# Designing a minibinder for a Streptomyces Asp23/Gls24 protein

The target is an Asp23/Gls24 family envelope stress response protein from Streptomyces.

Target sequence: MTADTRRDRVAGAAAEAARGVRGVAFLRPGMADLLRTRIAERTPRRAPLTGNRTPGVRVGRDENDGWHIDIRFVLCRGHRALDVTRAVQAAVGAVLPEEPVVSLRITVTGVV

Starting binder sequence: NEEEEESEFEFLSGYTVEFEFLKGGEIRVRFRSREGRSQVFVFPAGMSAAETNEKARRMFREFVRRNQ

Backbone model:
């Protein structure tokens, strides 16, 4: 499995896991993700992060092949942010048990 | 009660909250204002979700008050 394909699989799995968590309304791309889509169309060398195919999820790899995952989401009103983010962290861990995830960053960007 | 103030903690216009879960179980919480001021709090592995949530909420209220 190529490095880009594995990164895409990790991002897709993380996104699917996060979307399944109670209290997550939807994943939300940041402005950087929107700009990356337009930059990628003009620049053949694409960043290793795959924000435009998995909105609100970015994935990078460190020098030790550890994964750094960044998830941005909008919280459902009536839920506690930390409780939901812990559930997202657990769900992502459950779908990536054999991947060396070093850091999972979760940003709550709004409430509906 | 503190539960009625979740909207302040989570989602005031001009503020974001970022949670970073590290492999060792440590949690870092960063509050950021629209002006770019930020503050990071580090919670050791093993704190309960309720304790972490309560402390983070209190710290966010202080951060907002300080950056009015």
């Amino acid at each position: 499995m190529t490095a880009d394909t594995r990164r895409d699989r990790v991002a897709g799995a993380a996104a699917e896991a996060a979307r399944g968590v109670r209290g997550v309304a939807f994943l939300r791309p940041g402005m950087a993700d929107l700009l990356r889509t337009r930059i990628a169309e003009r620049t053949p060398r694409r960043a290793p992060l795959t924000g435009n195919r998995t909105p609100g999820v970015r994935v990078g790899r460190d020098e030790n092949d550890g994964w750094h995952i960044d998830i941005r989401f909008v919280l459902c009103r009536g839920h506690r942010a930390l409780d939901v983010t812990r559930a997202v962290q657990a769900a992502v861990g459950a779908v990536l048990p054999e991947e060396p995830v070093v850091s999972l960053r979760i940003t709550v960007t709004g409430v509906v | 009660n503190e539960e009625e103030e979740e909207s302040e903690f989570e989602f005031l216009s001009g503020y974001t909250v970022e949670f970073e879960f590290l492999k060792g179980g440590e949690i870092r919480v960063r509050f950021r204002s629209r002006e770019g001021r930020s503050q990071v709090f580090v919670f050791p592995a093993g704190m309960s979700a309720a304790e972490t949530n309560e402390k983070a909420r209190r710290m966010f209220r202080e951060f907002v008050r300080r950056n009015q």

All structures here are computed, so every effect on binding is a prediction, not a measurement.

## The pairing strand and the loop before it

How does the mutation F21V, in the binder's first strand, affect the starting design?

Prediction: It ranks far lower. F21 lies against target T85, R86, Q89 and I106 while its backbone hydrogen-bonds to that of target L104. With valine, the binder cannot be placed reliably, suggesting that a small side chain fails to fill the space between the target's helix and strand. The starting design remains the running best.

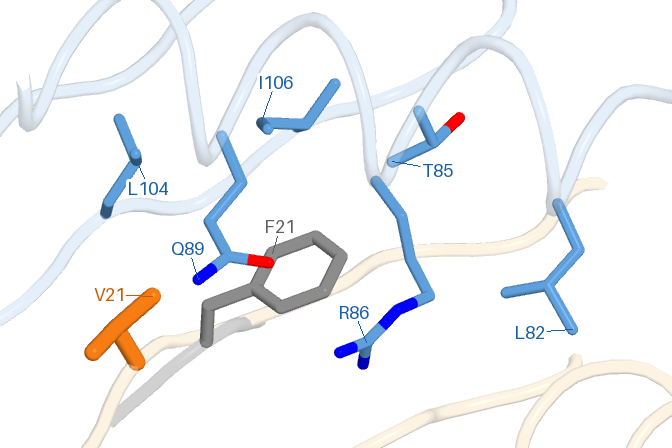
F21V is shown with the old side chain in gray, the new one in orange, and target L82, T85, R86, Q89, L104 and I106 in blue. Only one of the repeated predictions is pictured each time, with dashes for its possible hydrogen bonds; the discussion ignores those that don't recur across predictions.

What does E10R do in the binder's N-terminal loop?

Prediction: The rank is about the same, and the mutation is not kept. E10 only grazes target V111, and arginine finds no lasting partner, so little seems to be at stake. Elsewhere, binder E5 and E20 settle against target R80 and R105, respectively.

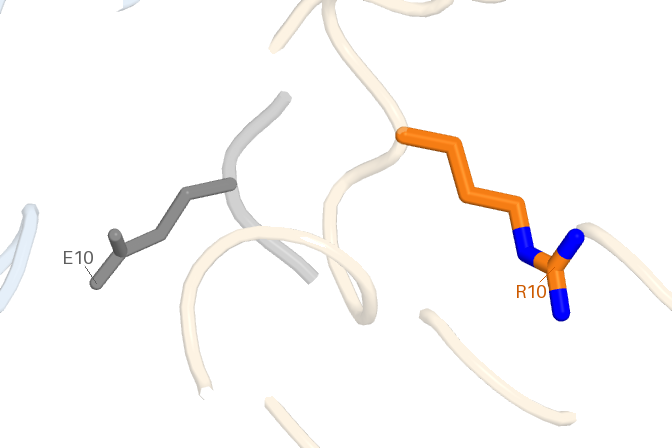
E10R is shown with the old binder laid onto the new pose and no target residue near enough to draw.

What follows from pairing F11R in that loop with L22V in the first strand?

Prediction: The pair is predicted to be damaging and is dropped. F11 rests on target V108 and L22 on target S103, whereas their replacements merely brush target V111 and V102. Hydrogen bonds from binder E20 to target S103 and from binder T52 to target R86 also disappear. Poorer packing is a plausible cause, though neither mutation is tested alone.

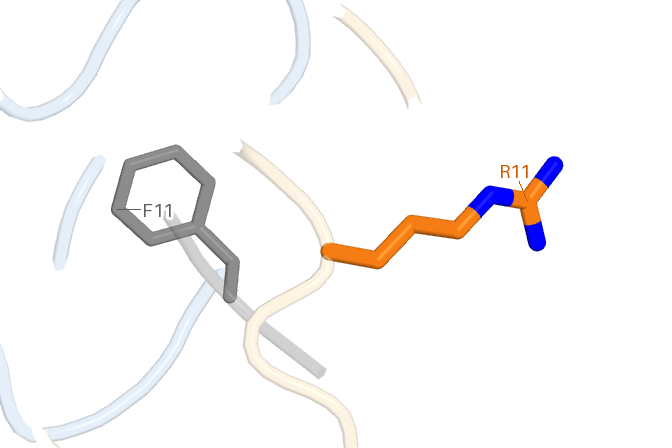
F11R appears with the old binder superimposed on the new pose and no target residue within drawing range.

How does the strand fare with F19L and F21I together?

Prediction: This variant ranks far lower and is discarded. F19 covers target A81, L82 and T85 and pairs its backbone with target I106, while F21 continues the cover along the target helix. With both rings replaced by smaller aliphatic groups, no dependable complex emerges. As with F21V, hydrophobicity alone appears insufficient, although the share due to F19L is unknown.

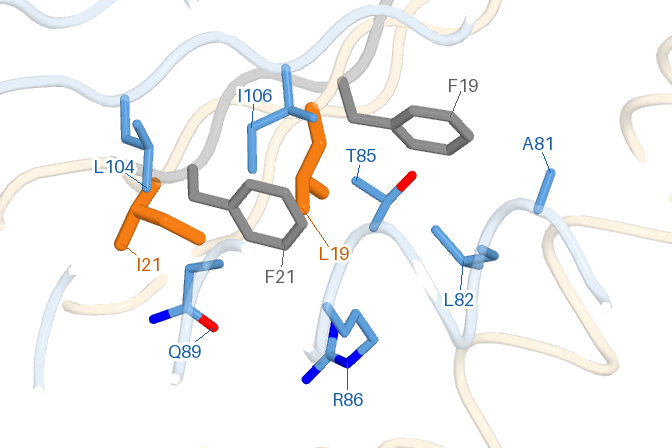
F19L and F21I are shown among target A81, L82, T85, R86, Q89, L104 and I106.

What happens with V17L and F21Y in the same strand?

Prediction: The variant ranks higher, and both mutations enter the running best. L17 retains the backbone hydrogen bond to target V108. Y21 preserves the contacts of phenylalanine and adds hydrogen bonds to target T85 and the backbone of target R86. Binder E10 also bonds to the backbone of target G78, and binder E20 leans on target R105. A ring bearing a hydroxyl plausibly suits this partly polar surface, but V17L may contribute too.

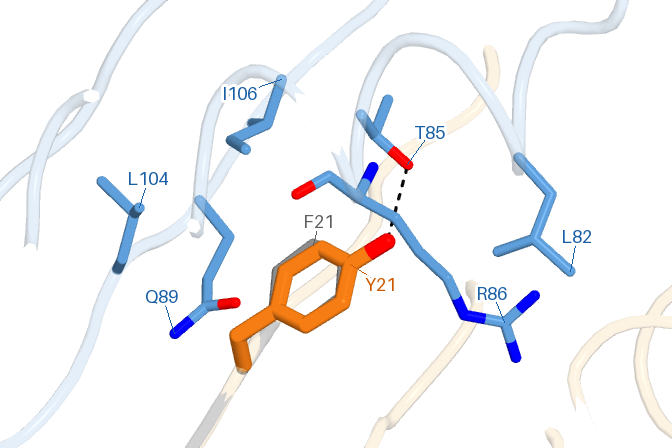
F21Y is shown beside target L82, T85, R86, Q89, L104 and I106.

## Around the start of the target helix

What is the effect of L17M combined with T52I in the binder's helix?

Prediction: It ranks lower, so L17 and T52 stay. M17 keeps the backbone bond to target V108. I52 still meets target L82 but lacks the hydroxyl of threonine, and the hydrogen bond to target R86 goes, as does the bond from binder E10 to target G78. These losses may matter in this design, or methionine may fit less well; the pair cannot separate the possibilities.

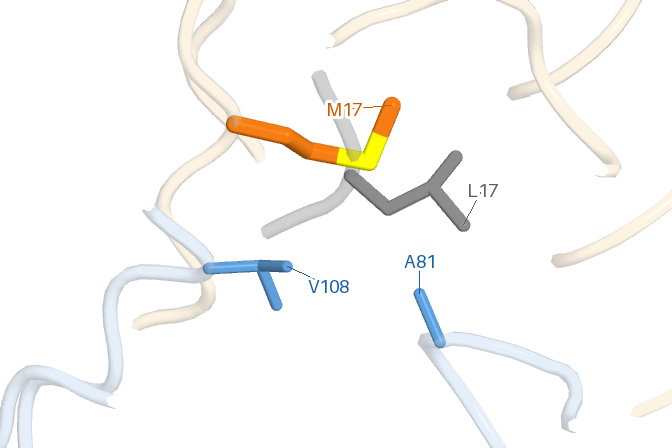
L17M is shown with target A81 and V108.

Where does a variant with E18M in the strand and N53L in the helix rank?

Prediction: It ranks far below the running best and is set aside. M18 still lies along target R105 but cannot form glutamate's salt bridge. L53 keeps asparagine's contact with target L82 without its hydrogen bond to target D83. Binder F19 loses target A81 and binder E10 loses target G78, although binder E8 gains contacts with target R80 and A81. Placing nonpolar groups beside charged target residues may be costly, but either mutation could be responsible.

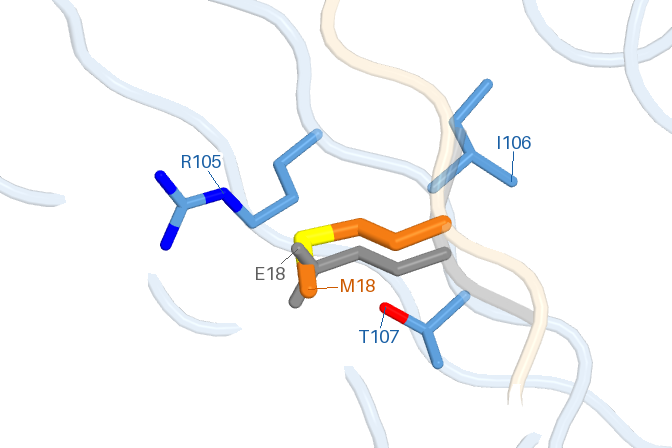
E18M is shown opposite target R105, I106 and T107.

Does E5T, near the binder's N terminus, change anything?

Prediction: It is predicted to be tolerated, leaving the running best unchanged. E5 has no consistent partner in this design, and threonine only skims target R80, which probably adds too little to matter.

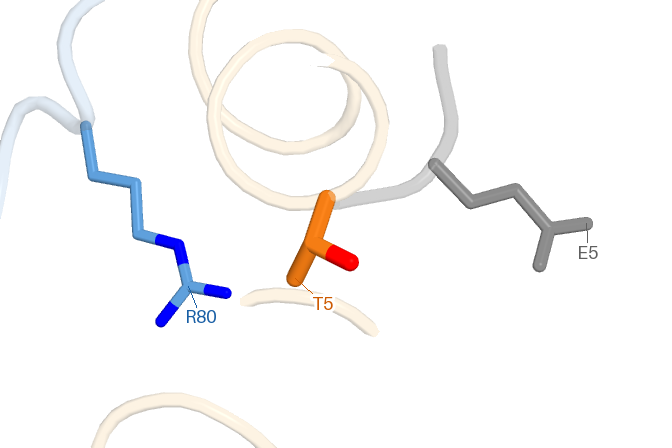
E5T is shown near target R80, with the old binder overlaid on the new pose.

What comes of I27L in the binder's second strand together with A56L in its helix?

Prediction: The pair is predicted to be advantageous and is carried forward. Position 27 trades a glancing contact with target R86 for one with target L82. A56 has no regular contact, whereas the longer leucine reaches target L82. Meanwhile, binder E10 gains a salt bridge to target R77, and binder E18 shifts to target T107, giving up its salt bridge with target R105. Better burial of the hydrophobic L82 is a likely explanation, though A56L is not isolated.

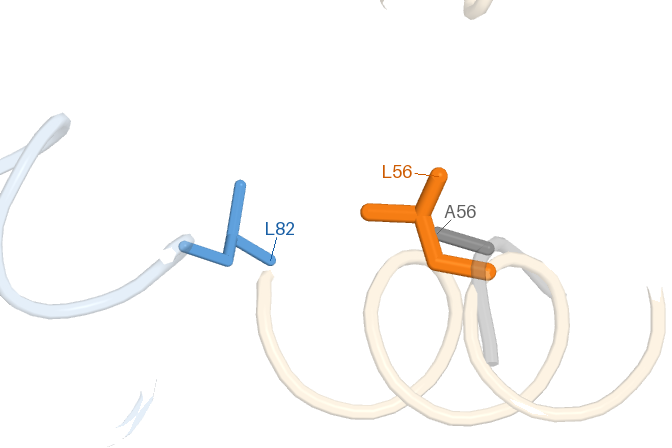
A56L is shown next to target L82.

How does the N-terminal loop respond to E5I and F9R?

Prediction: The rank hardly moves, and neither mutation is retained. In the running best, E5 now forms a salt bridge with target R80 and F9 lightly touches target A81; neither replacement holds a contact. Binder E10 also loses target R77. These loop salt bridges therefore seem dispensable.

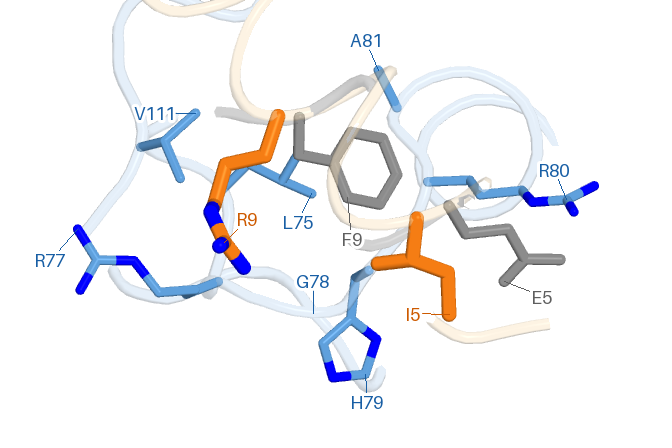
F9R and E5I are shown with target L75, R77, G78, H79, R80, A81 and V111.

What does adding a hydroxyl through F19Y do in the first strand?

Prediction: The variant ranks about level with the running best, which keeps F19. Tyrosine maintains the contacts with target L82 and T85 and the backbone bond to target I106, but loses target A81, while binder E10 parts from target R77. Unlike Y21, it gains no hydrogen bond, so the ring appears to be the useful part here.

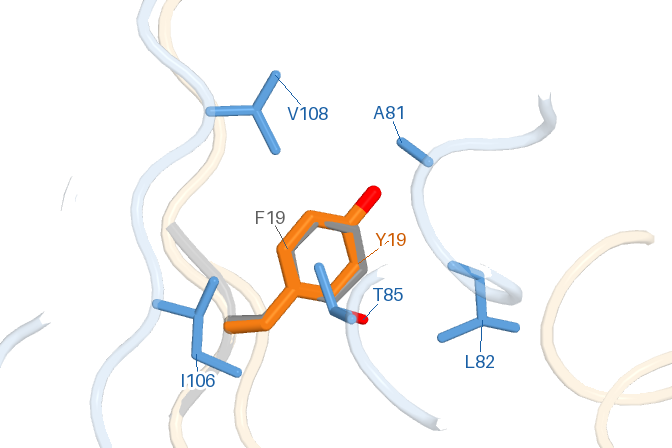
F19Y is shown among target A81, L82, T85, I106 and V108.

## The binder's helix and loop beside target R80

How does lengthening a helix side chain through N53Q affect the design?

Prediction: It ranks higher and becomes the running best. N53 touches target L82 and hydrogen-bonds to target D83, whereas Q53 lies against target R80 instead. Binder E10 also loses some contact with target R77. The extra methylene may let a polar side chain reach along the arginine, and the bond to D83 is evidently not required.

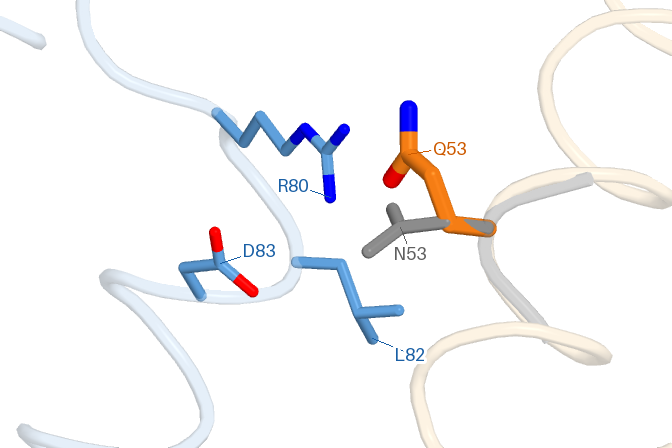
N53Q is shown with target R80, L82 and D83.

What is the result of E8M in the loop?

Prediction: The mutation is predicted to be neutral and is not adopted. E8 rests against target R80, while methionine makes no persistent contact. Once again, a contact from this end of the loop seems to count for little.

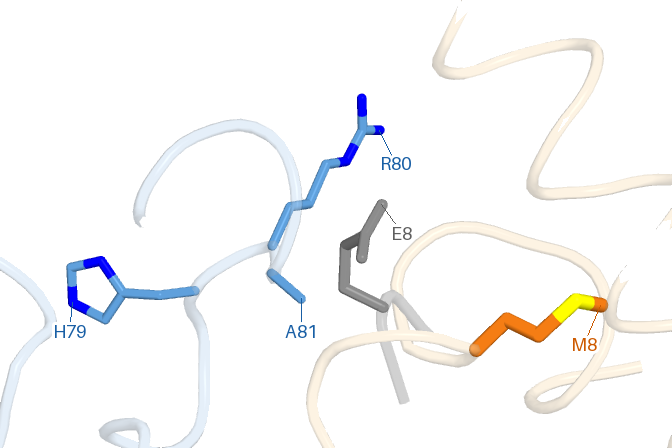
E8M is shown near target H79, R80 and A81.

What happens when the helix carries Q53V?

Prediction: It is predicted to be damaging, so Q53 stays. Valine keeps the contact with target R80 and adds target L82, while binder A49 loses target R86. The local contacts do not explain the drop. Valine's poor helix propensity or its lack of polarity might, and the latter would also fit the variant containing N53L.

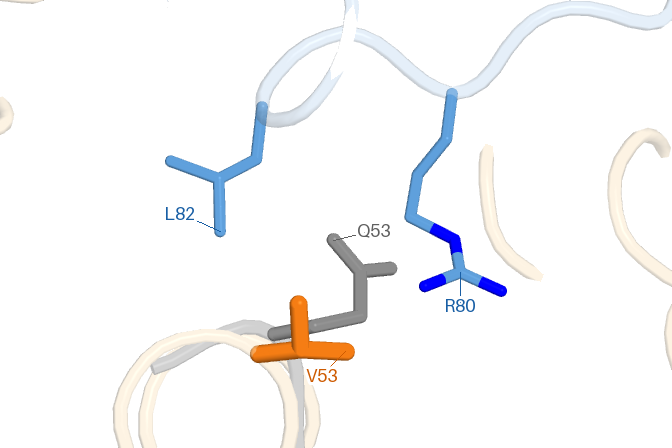
Q53V is shown beside target R80 and L82.

How does E5T behave in the present running best?

Prediction: Again the rank is essentially unchanged, and E5 remains. Neither glutamate nor threonine engages the target consistently, as expected of a peripheral loop position.

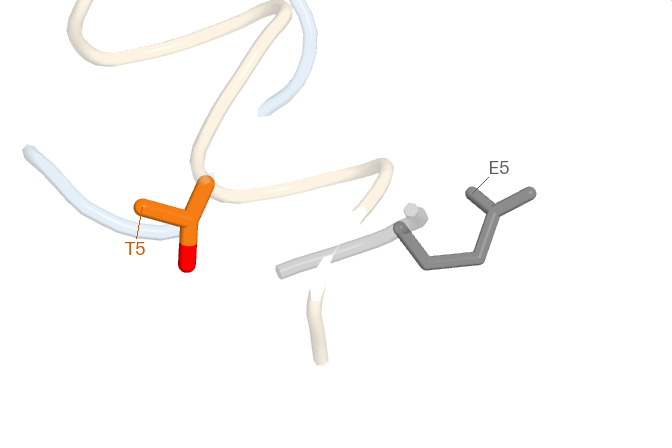
E5T is shown with the old binder aligned to the new pose and no target residue close enough to include.

What do S7E in the loop and T52I in the helix do together?

Prediction: They are predicted to be tolerated but are not carried forward. Position 7 holds no target contact with either residue. Both T52 and I52 meet target L82, though binder L56 loses its contact there. By now T52 has no hydrogen bond to target R86 to give up, which might explain the contrast with the earlier T52I variant; so might the absence of L17M.

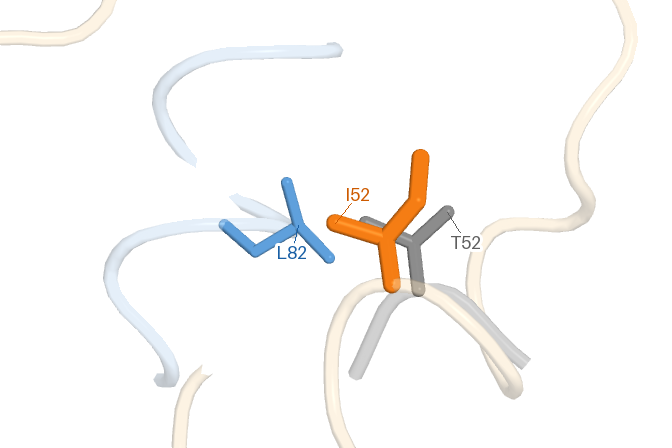
T52I is shown against target L82.

## What the target wants from a binder

The overall best design carries V17L, F21Y, I27L, N53Q and A56L, and ranks far higher than the start.

Its sequence: NEEEEESEFEFLSGYTLEFEYLKGGELRVRFRSREGRSQVFVFPAGMSAAETQEKLRRMFREFVRRNQ

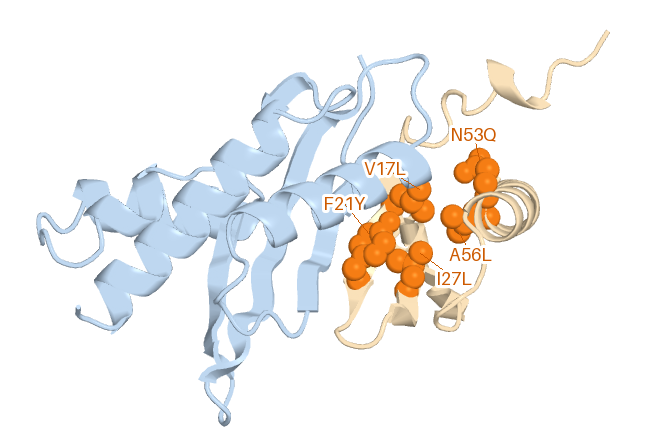
The whole final complex is shown with the target in pale blue, the binder in pale orange, and side chains that differ from the start as orange spheres.

The predictions favor a binder strand that pairs with the target's strand, with backbone hydrogen bonds from binder positions 17, 19, 21 and 23 to target V108, I106, L104 and V102. Aromatic rings at 19 and 21 cover the neighboring target helix. Phenylalanine or tyrosine serves at 19, while tyrosine at 21, introduced alongside L17, adds hydrogen bonds. Binder E18 and E20 complement the charge of target R105.

On the binder's helix, the predictions favor glutamine at 53 beside target R80, and leucine at 56, introduced alongside L27, against target L82. Loop positions 5 and 7 through 10 accept the mutations tried without benefiting from them.

The changes to avoid, by these predictions, are smaller aliphatic residues in place of the aromatic pair, valine at 21 or 53, and the combinations F11R with L22V, L17M with T52I, and especially E18M with N53L.